# Shaping a nanobody against YgiN

The target is the quinol monooxygenase YgiN from Jiangella. The site is a helical surface where hydrophobic side chains lie among charged and polar ones.

Target sequence: MSEPFIFVSNHRVKEGRLEELCRLCREYADFVEANEPRAMGFRLSIDDDGPRLSHIIVQPDAAAMDEHLKMAHERIGAALELVDTTSVEVYGQPGPLLAEALRHNADMGVPVAIASERLGGFARPVAA

Starting nanobody: EVQLVESGGGLVQAGGSLRLSCVASGIKLNTYIMAWYRQPPGNERDWVATIMRDGTLYADSVKGRFTVSRDNAKNTLYLQMNSLEPEDTATYYCWDFGTFIWGQGTLVTVSS

Computed backbone of the complex, before any changes:
């Protein structure tokens, strides 16, 4: 099995936008579940104290992550308007589309970390 | 068949102004994120400005001199460049977040 590709981003929710963001995030998660059968994991969570949003995506490879960016771009864009991104972390070698997006975030001053060298790890199948 | 086409570049004297256009076909520019980049001769592409539906951001080197805007009815992104300096000489590209498409570029030369 190839190494899972992992994407993590963190965001501060803009003042007054939490309710709208939560609605968009639920719709976004439903869209990905319905339309991206290769995605291995997808999580959007709000800090208990609010208003911080965390996003975790687990993909089978970098190509699946790039396809996600193309398929979900409107939902991603809508959510990004409601937050300020505070960090992005990638575990794996980004594909060309994600690399462009990461560079754009870095250009705008967002901390971006890419950990492309795998030292080890595993994933177990989910038991029924 | 999605394309971004820049125009409006040319030769201008330092202190002058130019307005660049980026016309889209095959997509609607009502996406949430679009950007301008530039590539000086012999150098890498540098970020210039980003426009979102309700916000704009600028590189420090152009802040106060350049303004990004868009006209969704004309499917066009603009870059108004004022108080141009020789260091602004570059090929200017537009980039769309949703499609990850780059235009072919338009050359701006700023002479002393």

Numbering is sequential along each chain, not by an antibody scheme. Every structure and outcome here is computed, not measured. Each round mutates the template, the best design so far, and is judged against it.

## The CDR3 and CDR2 loops

Round 1 changes M to L at position 52 and F to G at position 100. The modelled interface deteriorates sharply, and no reliable pose emerges. Binder M52 in CDR2 only grazes target E81, whereas F100 in CDR3 nestles against target L69, L97, E100 and A101. Losing that ring is the likelier cause, though the mutations are not separated.

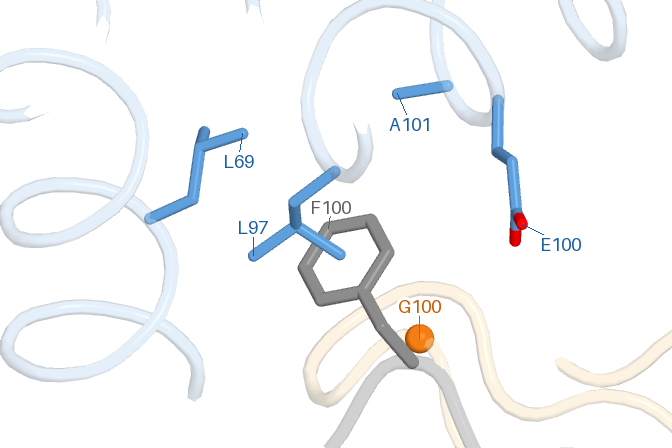
F to G at position 100 beside target L69, L97, E100 and A101, with the old side chain gray, the new one orange and target residues blue. Here and below, any dashes link polar atoms that lie close in one sampled model; the description keeps to bonds found in a majority of the models.

Round 2 pairs Y to N at position 32 with F to D at position 100, and comes out far behind in the prediction, again without a dependable pose. Binder Y32 in CDR1 lies along target E74, G77 and A78. Both rings give way to small polar groups, and D100 would bring negative charge toward the target's leucines and E100. Either mutation could be responsible.

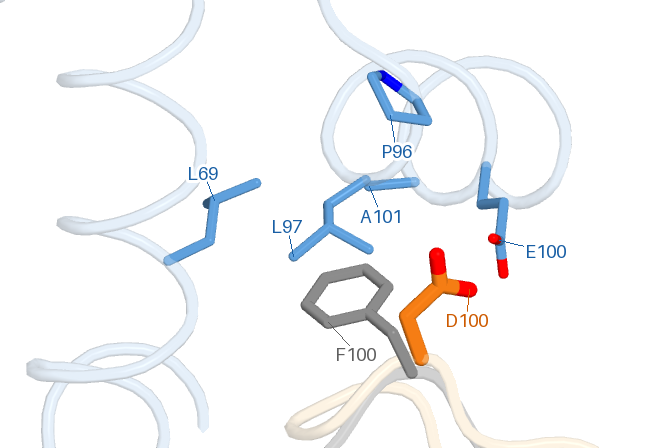
F to D at position 100, overlaid on the earlier pose, with target L69, P96, L97, E100 and A101.

In round 3, M to K at position 52 and R to K at position 53 give higher predicted affinity. Binder K53 keeps the arginine's packing and backbone hydrogen bond with target E81, while K52 sits near the like charge of target K14. These contacts do not explain the gain, and neither mutation can be credited alone. This design becomes the template.

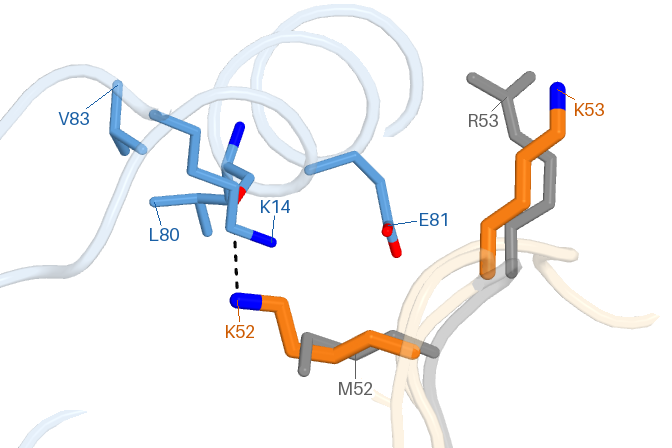
M to K at position 52 and R to K at position 53, with target K14, L80, E81 and V83.

## Around target H104 and E100

Round 4 tries A to S at position 35, in CDR1, and predicted affinity is much lower. The alanine just brushes target H104; the serine hydrogen-bonds to it. Binder F97 gains contact with target L80, but binder T50 stops packing against H104. The new bond may not repay the cost of burying a polar group and disturbing its neighbors.

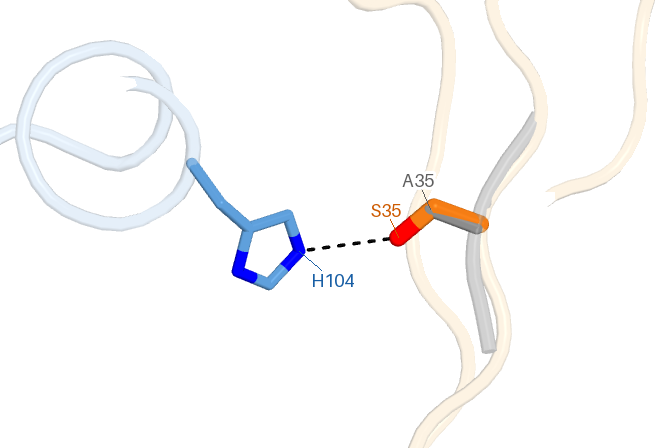
A to S at position 35 beside target H104.

With L replacing F, round 5 puts the design far behind in the prediction. This F to L at position 100 still reaches target L69 and L97 but leaves E100 and A101, and binder W95 loses its hydrogen bond to target E100. Hydrophobicity alone seems insufficient without the ring's breadth.

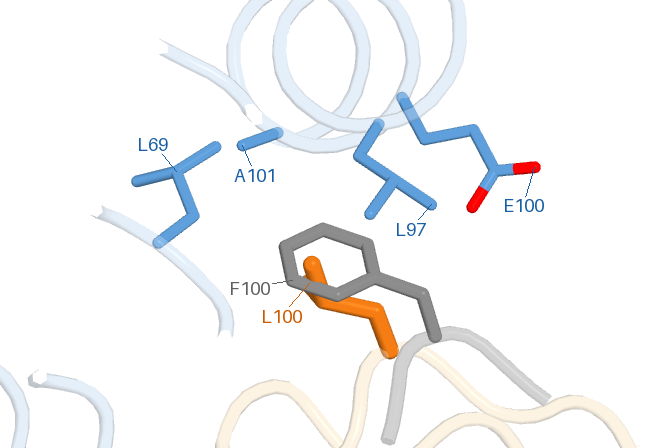
F to L at position 100, with target L69, L97, E100 and A101.

Round 6 makes W to Q at position 95, in CDR3, and the modelled interface deteriorates greatly. Glutamine preserves the hydrogen bond to target E100 but not the tryptophan's packing against E100 and H104. Binder F97 now meets H104, while binder K53 and D54 lose their backbone bonds to target E81. The large ring probably helps seat the whole nanobody.

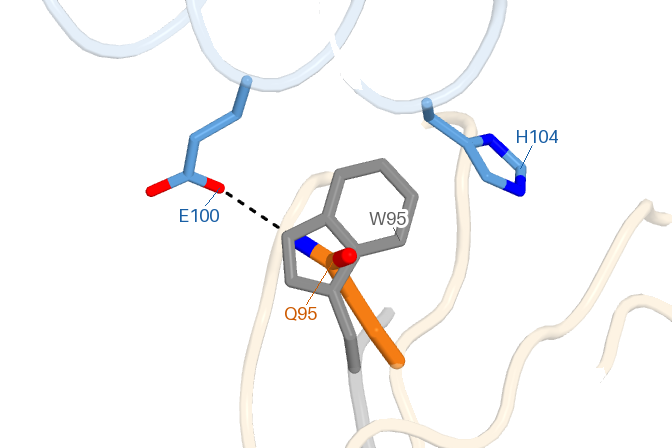
W to Q at position 95, with target E100 and H104.

For round 7, I to W at position 33, predicted affinity is lower. This CDR1 residue extends its contact from target L80 to H104 and M108 as well. Binder Y37 trades packing against H104 for a hydrogen bond, binder W102 leans on target E100, and binder K52 leaves target K14. Despite the extra contact, the bulk may unsettle the fit around H104.

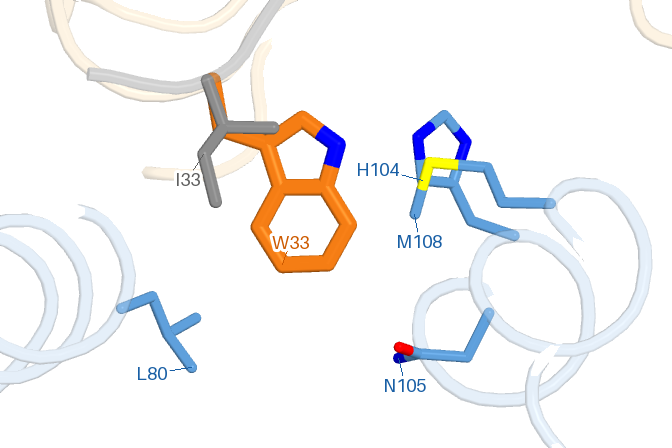
I to W at position 33, with target L80, H104, N105 and M108.

## Across the three CDR loops

Round 8 combines K to F at position 53 with G to K at position 98, and finishes far behind in the prediction. In CDR3, K98 rests against target H73, which the glycine hardly reaches. Binder F53 still touches target E81, but positions 53 and 54 lose their backbone bonds to it, and binder F97 leaves target I76. Either mutation might displace the loops.

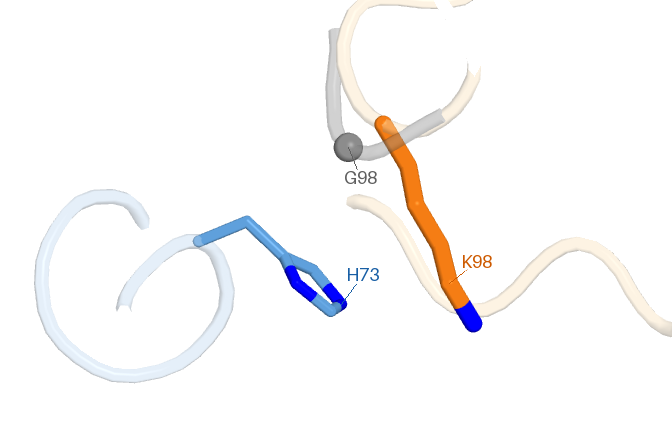
G to K at position 98 beside target H73.

Round 9 brings A to N at position 35, and the modelled interface deteriorates markedly. Like alanine, asparagine only skims target H104, yet binder Y37 loses its packing there and binder T50 its hydrogen bond. Binder D54 trades its backbone bond to target E81 for contact with K14. A new salt bridge from binder K52 to target D84 and contact between binder F97 and target L80 do not compensate. As with serine, a larger, polar group seems to disturb the surroundings of H104.

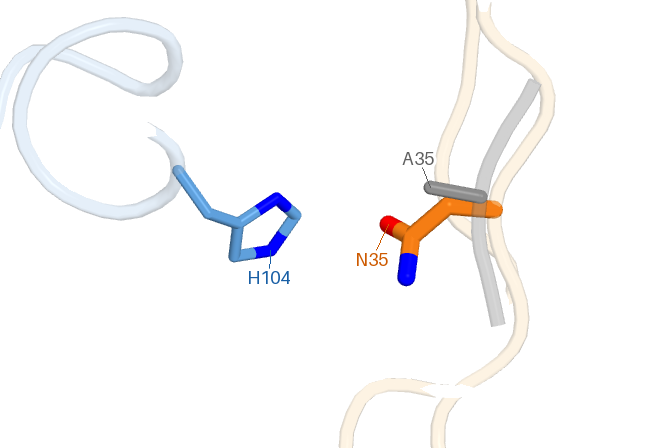
A to N at position 35 beside target H104.

After N to L at position 30 in round 10, predicted affinity is essentially unchanged. Neither CDR1 side chain holds a steady contact with the target. Binder F97 gains target L80 and A101, while binder D54 loses its backbone bond to target E81. The template is kept.

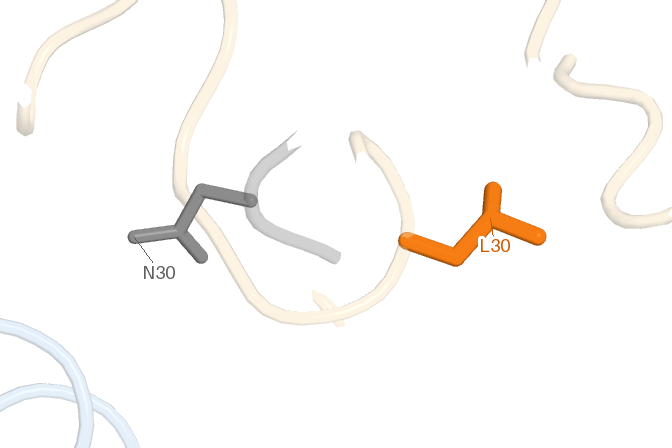
N to L at position 30, with the old binder overlaid on the new pose and no target residue close enough to draw.

Round 11 tests F to Y at position 100 and comes out behind in the prediction. The ring retains target L69, L97 and A101 but not E100, and binder W102 loses its hydrogen bond to that glutamate. The setback is smaller than with leucine, suggesting that the site suits an aromatic ring, preferably without a hydroxyl.

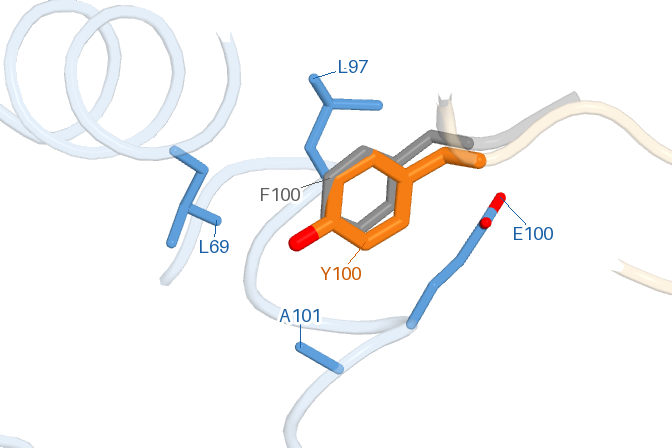
F to Y at position 100, with target L69, L97, E100 and A101.

## Near target L80 and E81

Round 12 introduces D to N at position 54, in CDR2, and the modelled interface improves. The aspartate forms a backbone hydrogen bond with target E81 but holds a like charge beside it. Asparagine keeps that bond and adds another, probably helping by turning repulsion into attraction with little change in shape. The mutation joins the template.

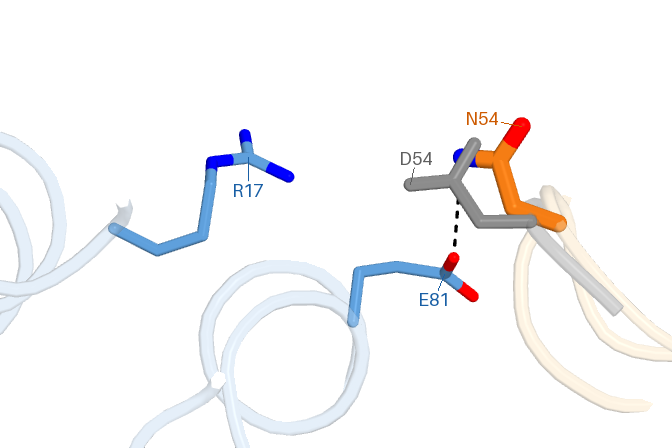
D to N at position 54, with target R17 and E81.

In round 13, Y to V at position 32 leaves predicted affinity lower. The tyrosine covers target G77 and A78, whereas valine makes no lasting contact, although binder I33 settles against target L80. Such small target residues leave a shallow surface that a long, flat side chain seems better able to cover.

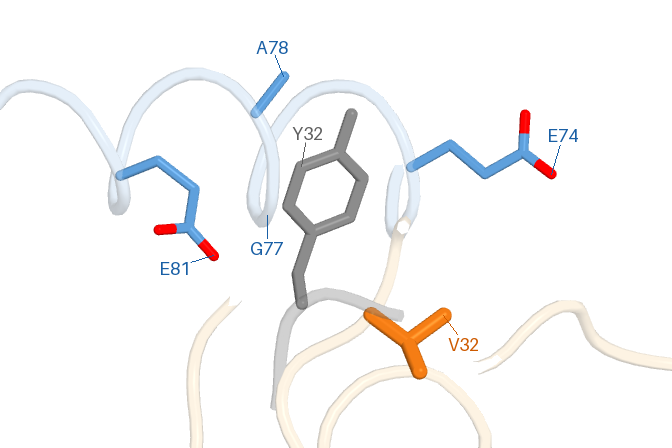
Y to V at position 32, with target E74, G77, A78 and E81.

Round 14, I to R at position 33, falls behind in the prediction. In this template the isoleucine only lightly touches target L80 and H104; arginine presses against L80 but gains no salt bridge. Together with the tryptophan result, this suggests that a compact, nonpolar residue fits best.

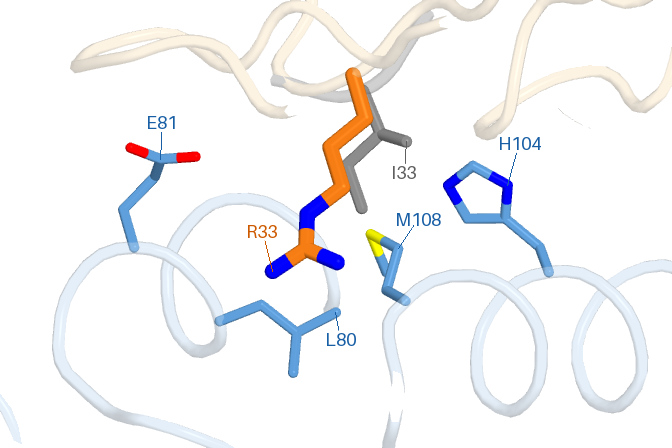
I to R at position 33, with target L80, E81, H104 and M108.

With K to R at position 52 in round 15, predicted affinity is higher. The lysine sits near target K14, while arginine instead brushes target L80, E81 and M108. Relief of charge repulsion is a plausible reason, since the new contacts are faint. R52 is carried into the template.

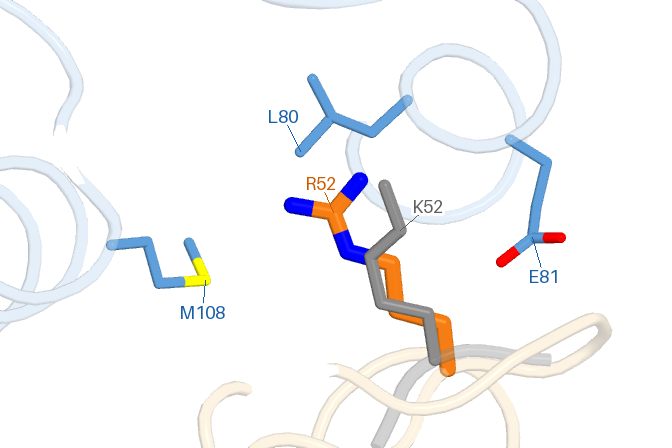
K to R at position 52, with target L80, E81 and M108.

Round 16 makes K to R at position 53, restoring the starting residue, and the modelled interface deteriorates. Both side chains lie against target E81 with the same backbone hydrogen bond, so the contacts offer no explanation. The result suggests that K53 contributed to the gain in round 3.

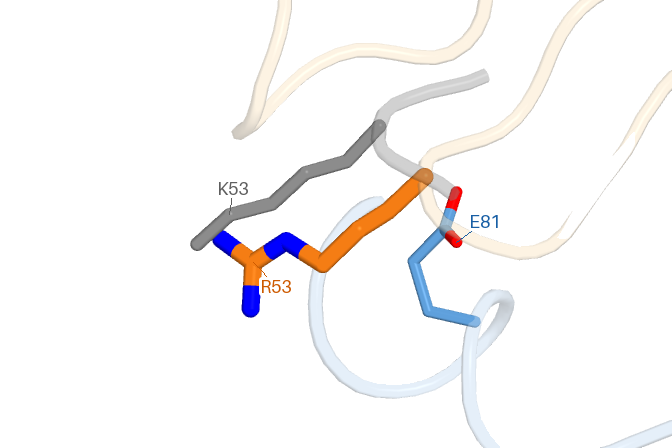
K to R at position 53 beside target E81.

## The whole interface

The best design is that of round 15, carrying M to R at position 52, R to K at position 53 and D to N at position 54. It comes out far ahead of the start in the prediction, with a confidently modelled interface.

Final nanobody: EVQLVESGGGLVQAGGSLRLSCVASGIKLNTYIMAWYRQPPGNERDWVATIRKNGTLYADSVKGRFTVSRDNAKNTLYLQMNSLEPEDTATYYCWDFGTFIWGQGTLVTVSS

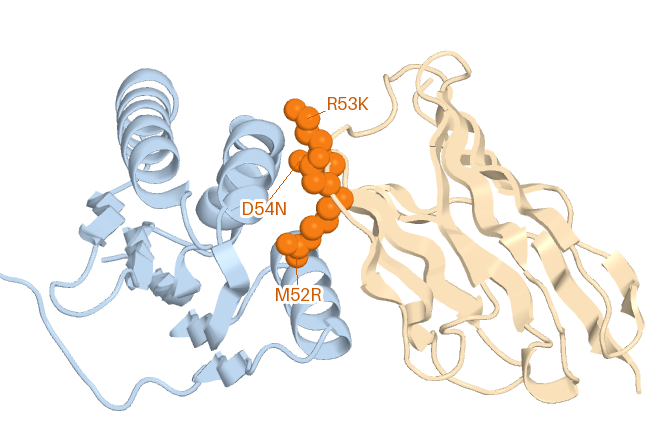
The final complex, with the target pale blue, the binder pale orange and side chains that differ from the start as orange spheres.

The predictions favor aromatic binder residues along the target's helices: F100 against L69, L97, E100 and A101, W95 against E100 and H104, and Y32 over G77 and A78. Binder F97 covers target H73 and I76. Binder Y37, W47, T50 and L57 meet the patch formed by target H104, D107 and M108, while binder R45 and W102 hydrogen-bond to target R103 and E100, respectively; these positions are untested.

Near target E81, the predictions favor R at binder position 52, K at 53 and a neutral hydrogen-bonding N at 54. They disfavor shrinking the rings at 32, 95 and 100, adding a hydroxyl at 100, placing bulky residues at 33 or polar ones at 35, and setting negative charge beside target E81.